The surface this binder covers lies on an acetyltransferase from Actinomycetes, where the target's N-terminal strand runs beside a helix. The binder, an 89-residue miniprotein, lays one of its own strands along the target's and rests its sheet against that helix. Every structure and effect described here is a computer prediction, with no experiment to confirm it.

Target sequence: MDLTISRVAWDDDDATSLRAAQRAELDLRYCGDTEPGAKPTAADMAAFLVARDADGTPVGCGGIRPLGDRGDGTPWAELKRMYVVPAVRGTGVATAVLRALEETARELGVVDLVLETGPEQPDAMRFYVREGWTEIPRFGAYADSEGSRCYALTLA

Starting binder sequence: MSIDFKIILIKREDKVTIILEAFFRKGGEIDATIARIDEAKKEADLLKLIEDFREILKEKIEDEESLKVLEEAIERAKEKVKNGEYVEY

Structure prediction before any mutation:
């Protein structure tokens, strides 16, 4: 399978369609929208990526939301809207998208990447650990979200 | 324009998933990312997938410095396959 992974505008048609597909799937798992904190917006996102197959069909996405500097001055950001369509799960597409997000974050000057996944996403938990991410205490709006599992990766 | 290359090898049972990524940068920013993802059971098939990806990328590269980076990255990818540098699951 050949992919092109591109940085796109938040309101790109394919990006919007993939986020809508993710929303629909999460609504089935969690009986509605249970995401803590404010929803991501175009103004929040430093980058959004879309992966397309050789036919130009969108198959995956993810975005980088800067969180500013940590207390020690370290720049950090959150991965948001990480999604691959069901047809390409277990094929390595999610890994390719994740690595492109990590490289894009490094380019943006981010040192620490973080993310959250919910209790109904055990495959996501295994995936991030496999990809070298380490579990951390819940952060930000997730601090009071029972069942949320948070992960981090320090970019070299 | 510069190019970086990454390879990820994931072993599950008797198959290996290979993920090849080329990051094309312009002015310090990623301009495009081209990836190939496939599976094979045999080392020779993995090496063939790497070689085919090399040919695709060569068609997109026009400068000699980027071609040298590509060739070095391809050789590193082949060595990882030959040395069995897999992530197992």
């Amino acid at each position: 399978m050949d992919l092109t992974i591109s940085r796109v505008a938040w309101d790109d048609d394919d990006a919007t369609s993939l986020r809508a597909a993710q929303r629909a799937e999460l609504d089935l798992r969690y009986c509605g929208d249970t995401e803590p904190g404010a929803k991501p917006t175009a103004a929040d996102m430093a980058a959004f990526l879309v992966a397309r197959d050789a036919d130009g069909t969108p198959v995956g996405c993810g975005g980088i939301r800067p969180l500013g500097d940590r207390g020690d001055g370290t720049p950090w950001a959150e991965l948001k809207r990480m999604y691959v369509v069901p047809a390409v799960r277990g094929t390595g597409v999610a890994t390719a998208v994740l690595r492109a997000l990590e490289e894009t974050a490094r380019e943006l000057g981010v040192v620490d990447l973080v993310l959250e996944t919910g209790p109904e996403q055990p495959d996501a938990m295994r995936f991030y650990v496999r990809e070298g991410w380490t579990e951390i205490p819940r952060f930000g709006a997730y601090a009071d979200s029972e069942g949320s599992r948070c992960y981090a990766l320090t970019l070299a | 324009m510069s190019i970086d290359f990454k390879i990820i090898l994931i072993k599950r049972e008797d198959k290996v998933t290979i993920i090849l990524e080329a990051f094309f940068r312009k002015g310090g920013e990623i301009d495009a990312t081209i990836a190939r993802i496939d599976e094979a059971k045999k080392e020779a098939d993995l090496l063939k997938l790497i070689e085919d990806f090399r040919e695709i990328l060569k068609e997109k590269i026009e400068d000699e410095e980027s071609l040298k980076v590509l060739e070095e990255a391809i050789e590193r990818a082949k060595e990882k396959v030959k040395n069995g540098e897999y992530v197992e699951y």

The first design combines Glu21Phe and Ile37Val in the binder and is expected to reduce affinity. In the second strand, Phe21 keeps the contact with the target's Ala96 and adds Arg99. In the third, Val37 retains the backbone hydrogen bond to the target's Met1 and still touches Gly92, but loses Leu3 and Val93. That lost hydrophobic contact may be the cost, though the two effects cannot be separated.

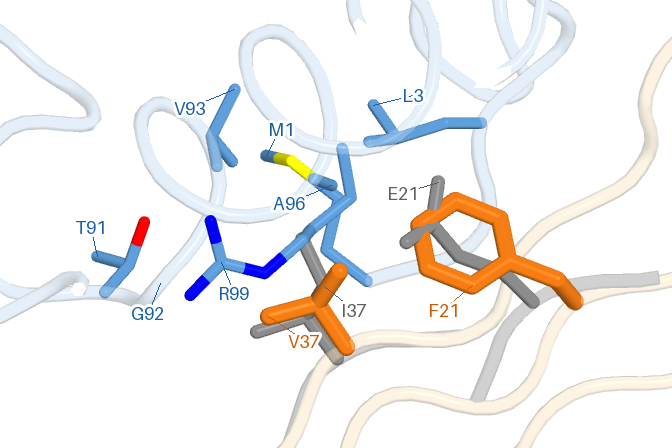
Ile37Val and Glu21Phe near the target's Leu3, Val93, Ala96 and Arg99, with old side chains gray, new ones orange and target residues blue. Each close-up shows one of several predicted models, with close polar atoms joined by dashes; the description keeps to bonds found in a majority of the models.

Arg12His with Phe23Thr is also expected to weaken binding. Losing the binder's loop residue Arg12 removes a like charge near the target's Arg130, which seems harmless. But Phe23, in the second strand, lies against the target's Ala100 and Glu103, and the small threonine holds on to neither.

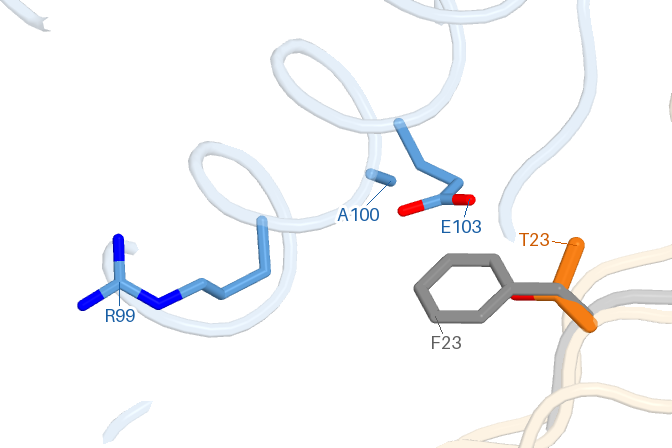
Phe23Thr beside the target's Arg99, Ala100 and Glu103.

On its own, Phe23Asp lowers the expected affinity. The ring's contacts disappear and a negative charge sits near the target's Glu103, so lost packing and repulsion probably both contribute.

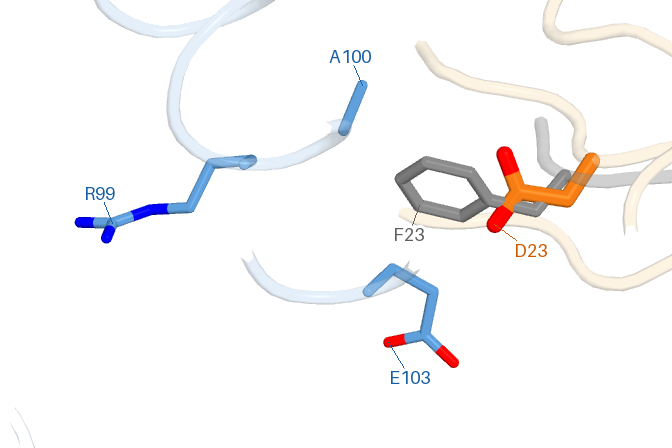
Phe23Asp with the target's Arg99, Ala100 and Glu103.

Ile34Phe with Asp45Asn is expected to enhance affinity, and this design replaces the start as the running best. In the binder's third strand, Ile34 only grazes the target's Leu3, whereas Phe34 rests against Asp2. Loop position 45 has no lasting target contact in either form, making the ring the likelier contributor.

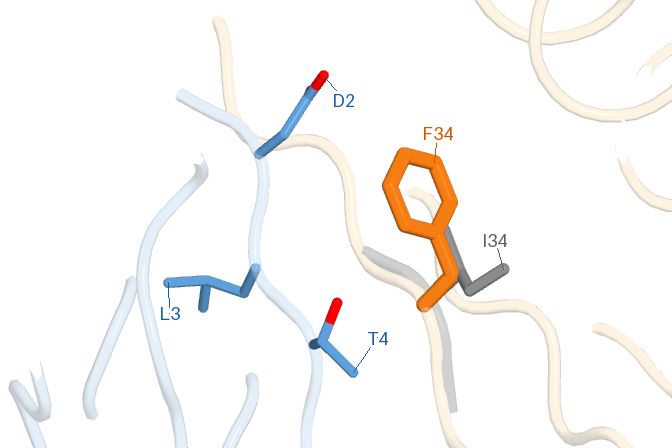
Ile34Phe alongside the target's Asp2, Leu3 and Thr4.

For Ala35Leu with Tyr89Ser, the expectation is a large drop in affinity. The binder's Ala35 pairs its backbone with the target's Leu3, and its terminal Tyr89 touches the target's Arg130 and hydrogen-bonds to that residue's backbone. The variant cannot be placed reliably, so crowding at the paired strands or loss of the tyrosine's contacts remain guesses.

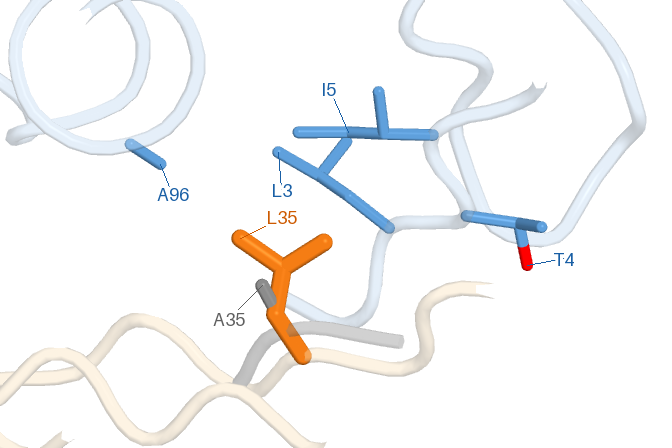
Ala35Leu near the target's Leu3, Ile5 and Ala96.

Gly28His and Ile37Tyr together are expected to reduce affinity sharply, again with no dependable bound arrangement. The binder's Gly28, in a loop, only brushes the target's Glu107, while Ile37 nestles among the target's Leu3, Gly92 and Val93. A tyrosine may be too bulky there, though replacing a loop glycine could also strain the binder.

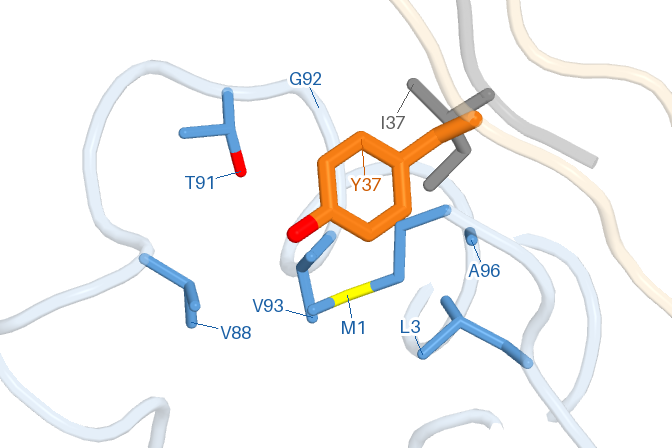
Ile37Tyr among the target's Leu3, Gly92 and Val93.

The single substitution Glu21Leu is expected to enhance affinity and is carried forward. Glutamate touches the target's Ala96, while leucine reaches both Ala96 and Arg99. A nonpolar side chain plausibly suits alanine's methyl group and arginine's hydrocarbon stem. Phenylalanine reached the same residues earlier, but was not tested alone.

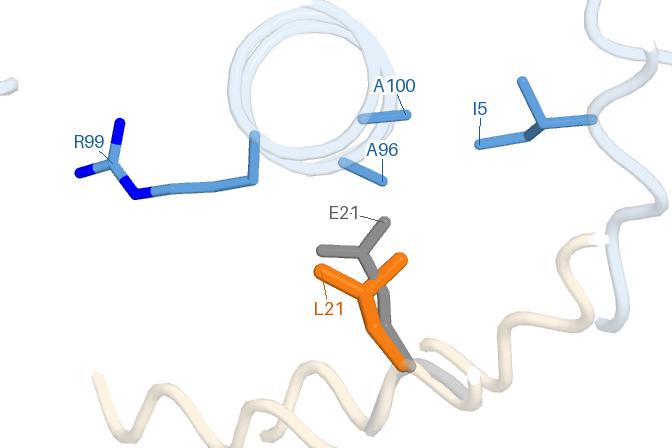
Glu21Leu facing the target's Ala96 and Arg99.

Ala32Ile with Glu43Asp raises the expected affinity further, and both join the running best. In the binder's third strand, Ala32 scarcely meets the target's Ile5, but the larger Ile32 settles against Thr4. Loop position 43 stays out of steady contact, and the binder's Glu29 gains a salt bridge to the target's Arg7. Better coverage of the target's strand is a reasonable, unproven explanation.

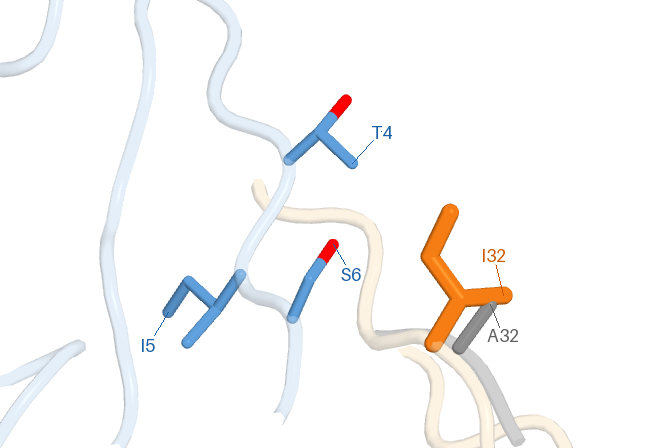
Ala32Ile beside the target's Thr4, Ile5 and Ser6.

Phe23Gln is expected to reduce affinity. Glutamine still reaches the target's Glu103 but lets go of Ala100, and the salt bridge from the binder's Glu29 disappears as its Lys6 forms one with the target's Glu103. Like threonine and aspartate, this polar residue seems a poor replacement for the ring.

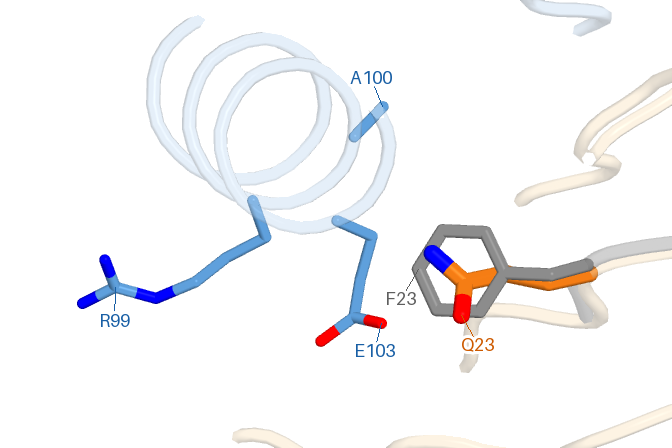
Phe23Gln next to the target's Ala100 and Glu103.

With Arg25His and Ala35Phe, affinity is expected to fall steeply. Arg25, in the binder's second strand, forms salt bridges with the target's Glu103 and Glu107, which a shorter, mostly neutral histidine would struggle to keep. Phenylalanine also adds bulk where the binder's Ala35 meets the target's Leu3. The modelled complex is too uncertain to show which matters.

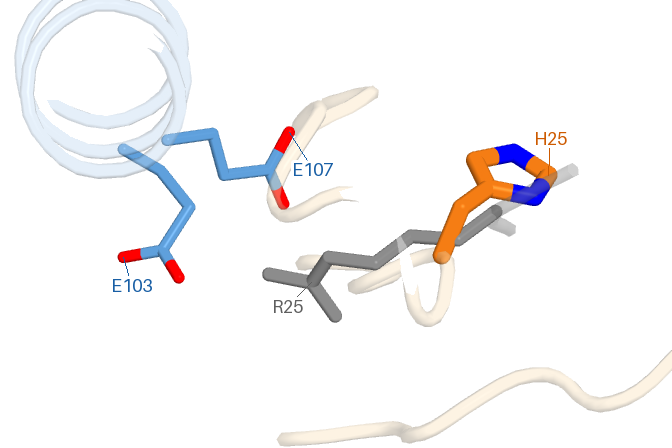
Arg25His, laid onto the earlier design's pose, with the target's Glu103 and Glu107.

Arg25Asn with Ile37Tyr likewise brings a large expected loss and no trustworthy placement. It removes the positive charge facing the target's two glutamates and again puts a large ring by the target's Leu3 and Val93. Either could be responsible.

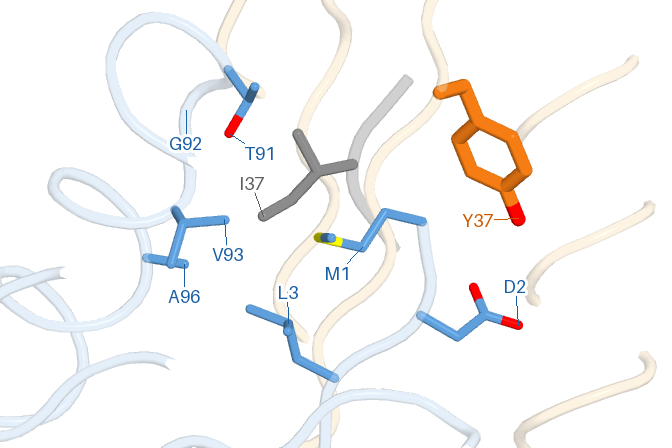
Ile37Tyr, overlaid on the earlier design's pose, near the target's Leu3, Gly92 and Val93.

Leu21Thr with Tyr89Phe is expected to reduce affinity greatly, and the binder docks differently. Position 21 leaves the target's Ala96 and Arg99 for Leu28, while position 89 moves from the target's Arg130 to Ala20 and Arg23. Shrinking the leucine may loosen the original fit, but the loss of the tyrosine's hydroxyl could matter too.

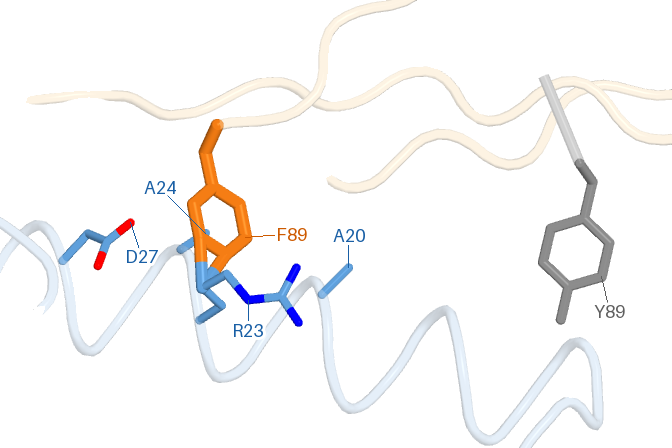
Tyr89Phe, with the old binder laid onto the new pose, near the target's Ala20 and Arg23.

Pairing Glu29Asp with Arg36Gln, both in the binder's third strand, lowers the expected affinity. Asp29 loses the salt bridge to the target's Arg7 and sits near the like-charged Glu107. Gln36 offers the target's Asp2 a hydrogen bond in place of a salt bridge. Both changes appear to worsen the match of charges.

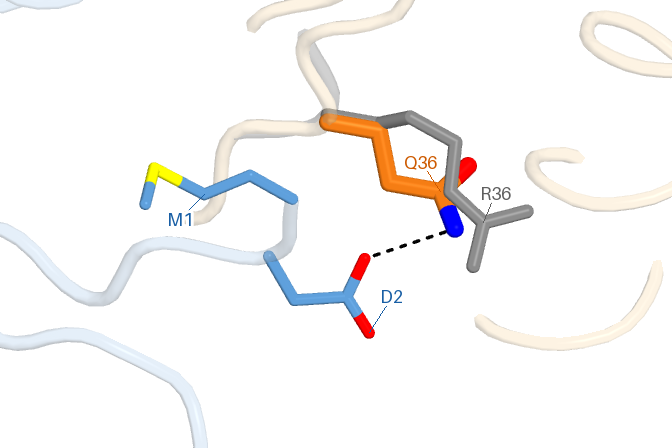
Arg36Gln beside the target's Met1 and Asp2.

Leu21Phe with Phe23Trp is expected to weaken binding severely. The original binder residues cover the target's Ala96, Arg99, Ala100 and Glu103, and the variant has no reliable docking. Enlarging both neighbours at once may overfill the space against the helix.

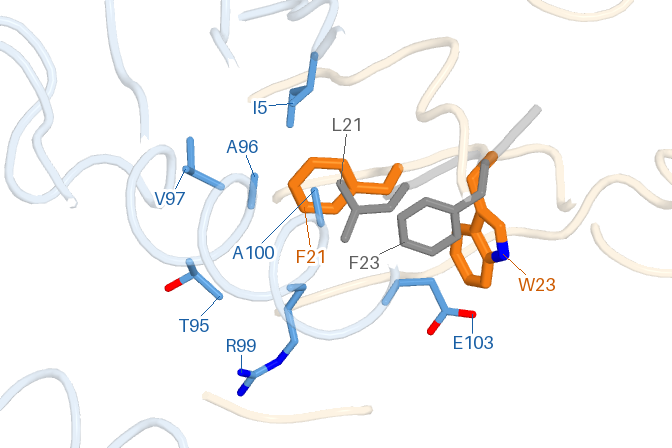
Leu21Phe and Phe23Trp, laid onto the earlier design's pose, by the target's Ala96, Arg99, Ala100 and Glu103.

Ile30Tyr and Thr33Phe, in the binder's third strand, produce a large expected reduction in affinity. Tyr30 still touches the target's Glu103 and Glu107, adds Thr104, and trades a backbone hydrogen bond to Glu107 for a hydrogen bond to Glu103. Phe33 keeps the pairing with the target's Ile5 and extends to Ala100 and Glu103. Meanwhile, the binder's Leu21 loses the target's Ala96, and its Phe23 loses Ala100, suggesting that the new rings displace useful packing.

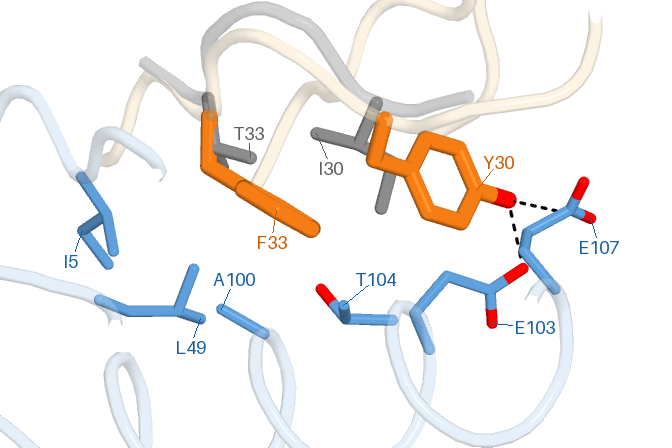
Thr33Phe and Ile30Tyr near the target's Ile5, Ala100, Glu103, Thr104 and Glu107.

Lys48Glu is expected to enhance affinity and becomes part of the running best. This position, in the binder's first helix, has no steady target contact before or after. Elsewhere, the binder's Ile8 picks up the target's Thr95, and its Phe34 picks up Thr4. The contacts do not explain how the charge reversal helps.

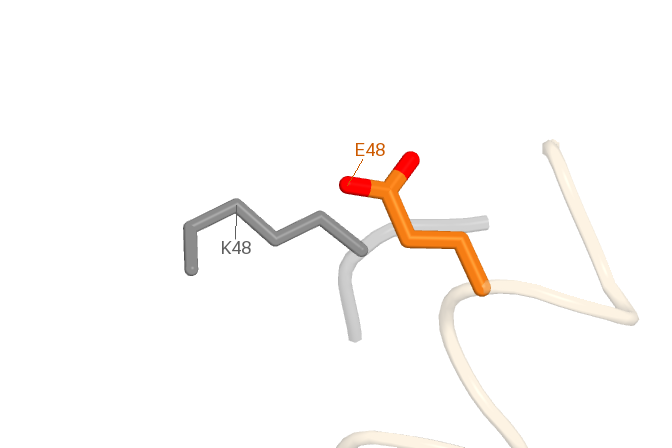
Lys48Glu, with no target residue close enough to be drawn.

Ile37Trp alone is expected to reduce affinity substantially. Tryptophan keeps the backbone bond to the target's Met1 and touches Met1, Thr91 and Gly92, but gives up Leu3 and Val93. The binder's Ile8, Phe23 and Thr33 also lose packing contacts. Since valine loses those same two target residues, isoleucine's size and shape appear well matched to this spot.

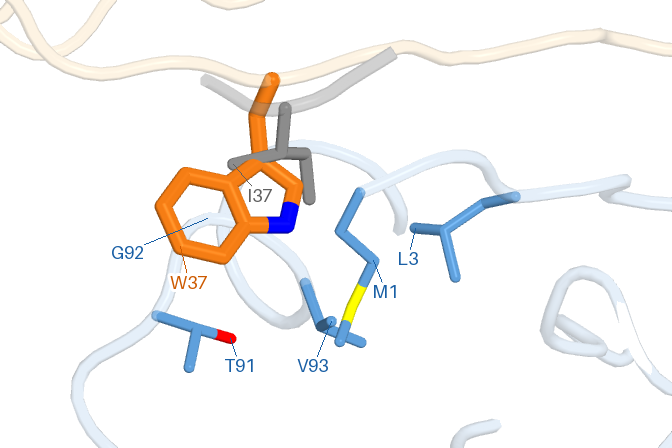
Ile37Trp with the target's Met1, Leu3, Thr91, Gly92 and Val93.

The best design overall is the one that introduces Lys48Glu, which also carries Glu21Leu, Ala32Ile, Ile34Phe, Glu43Asp and Asp45Asn. Its interface is modelled with confidence, and its predicted affinity is far above the starting binder's.

Final binder sequence: MSIDFKIILIKREDKVTIILLAFFRKGGEIDITFARIDEAKKDANLLELIEDFREILKEKIEDEESLKVLEEAIERAKEKVKNGEYVEY

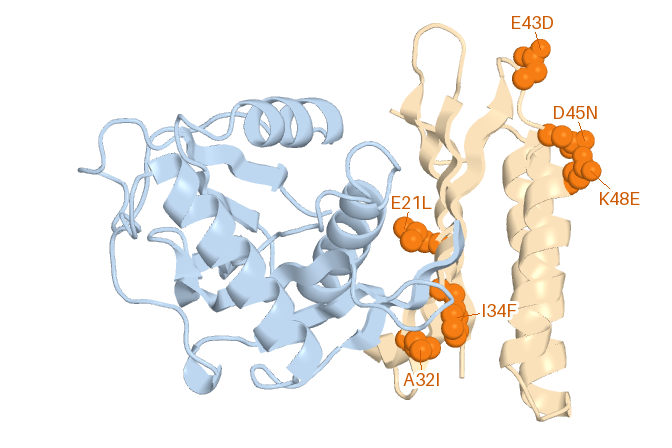
The whole final complex, with the target pale blue, the binder pale orange and side chains that differ from the start as orange spheres.

For this target, the predictions favor a strand whose backbone pairs binder positions 33, 35 and 37 with the target's Ile5, Leu3 and Met1. Larger hydrophobic residues at binder positions 32 and 34 can cover the target's Thr4, though each was only tested with another substitution. Against the helix, the best-supported binder residues are Leu21 over Ala96 and Arg99, Phe23 over Ala100 and Glu103, and Ile37 between the target's Leu3 and Val93. Paired changes also suggest keeping the binder's Arg25 opposite Glu103 and Glu107, its Arg36 opposite Asp2, and its Tyr89 near Arg130 and Glu131.

The predictions argue most directly against small or polar residues at binder position 23 and tryptophan at 37. More tentatively, they disfavor extra bulk at 35 and rings at 30 and 33 together. Added size seems welcome along the target's exposed strand, but seldom where the two proteins already fit closely.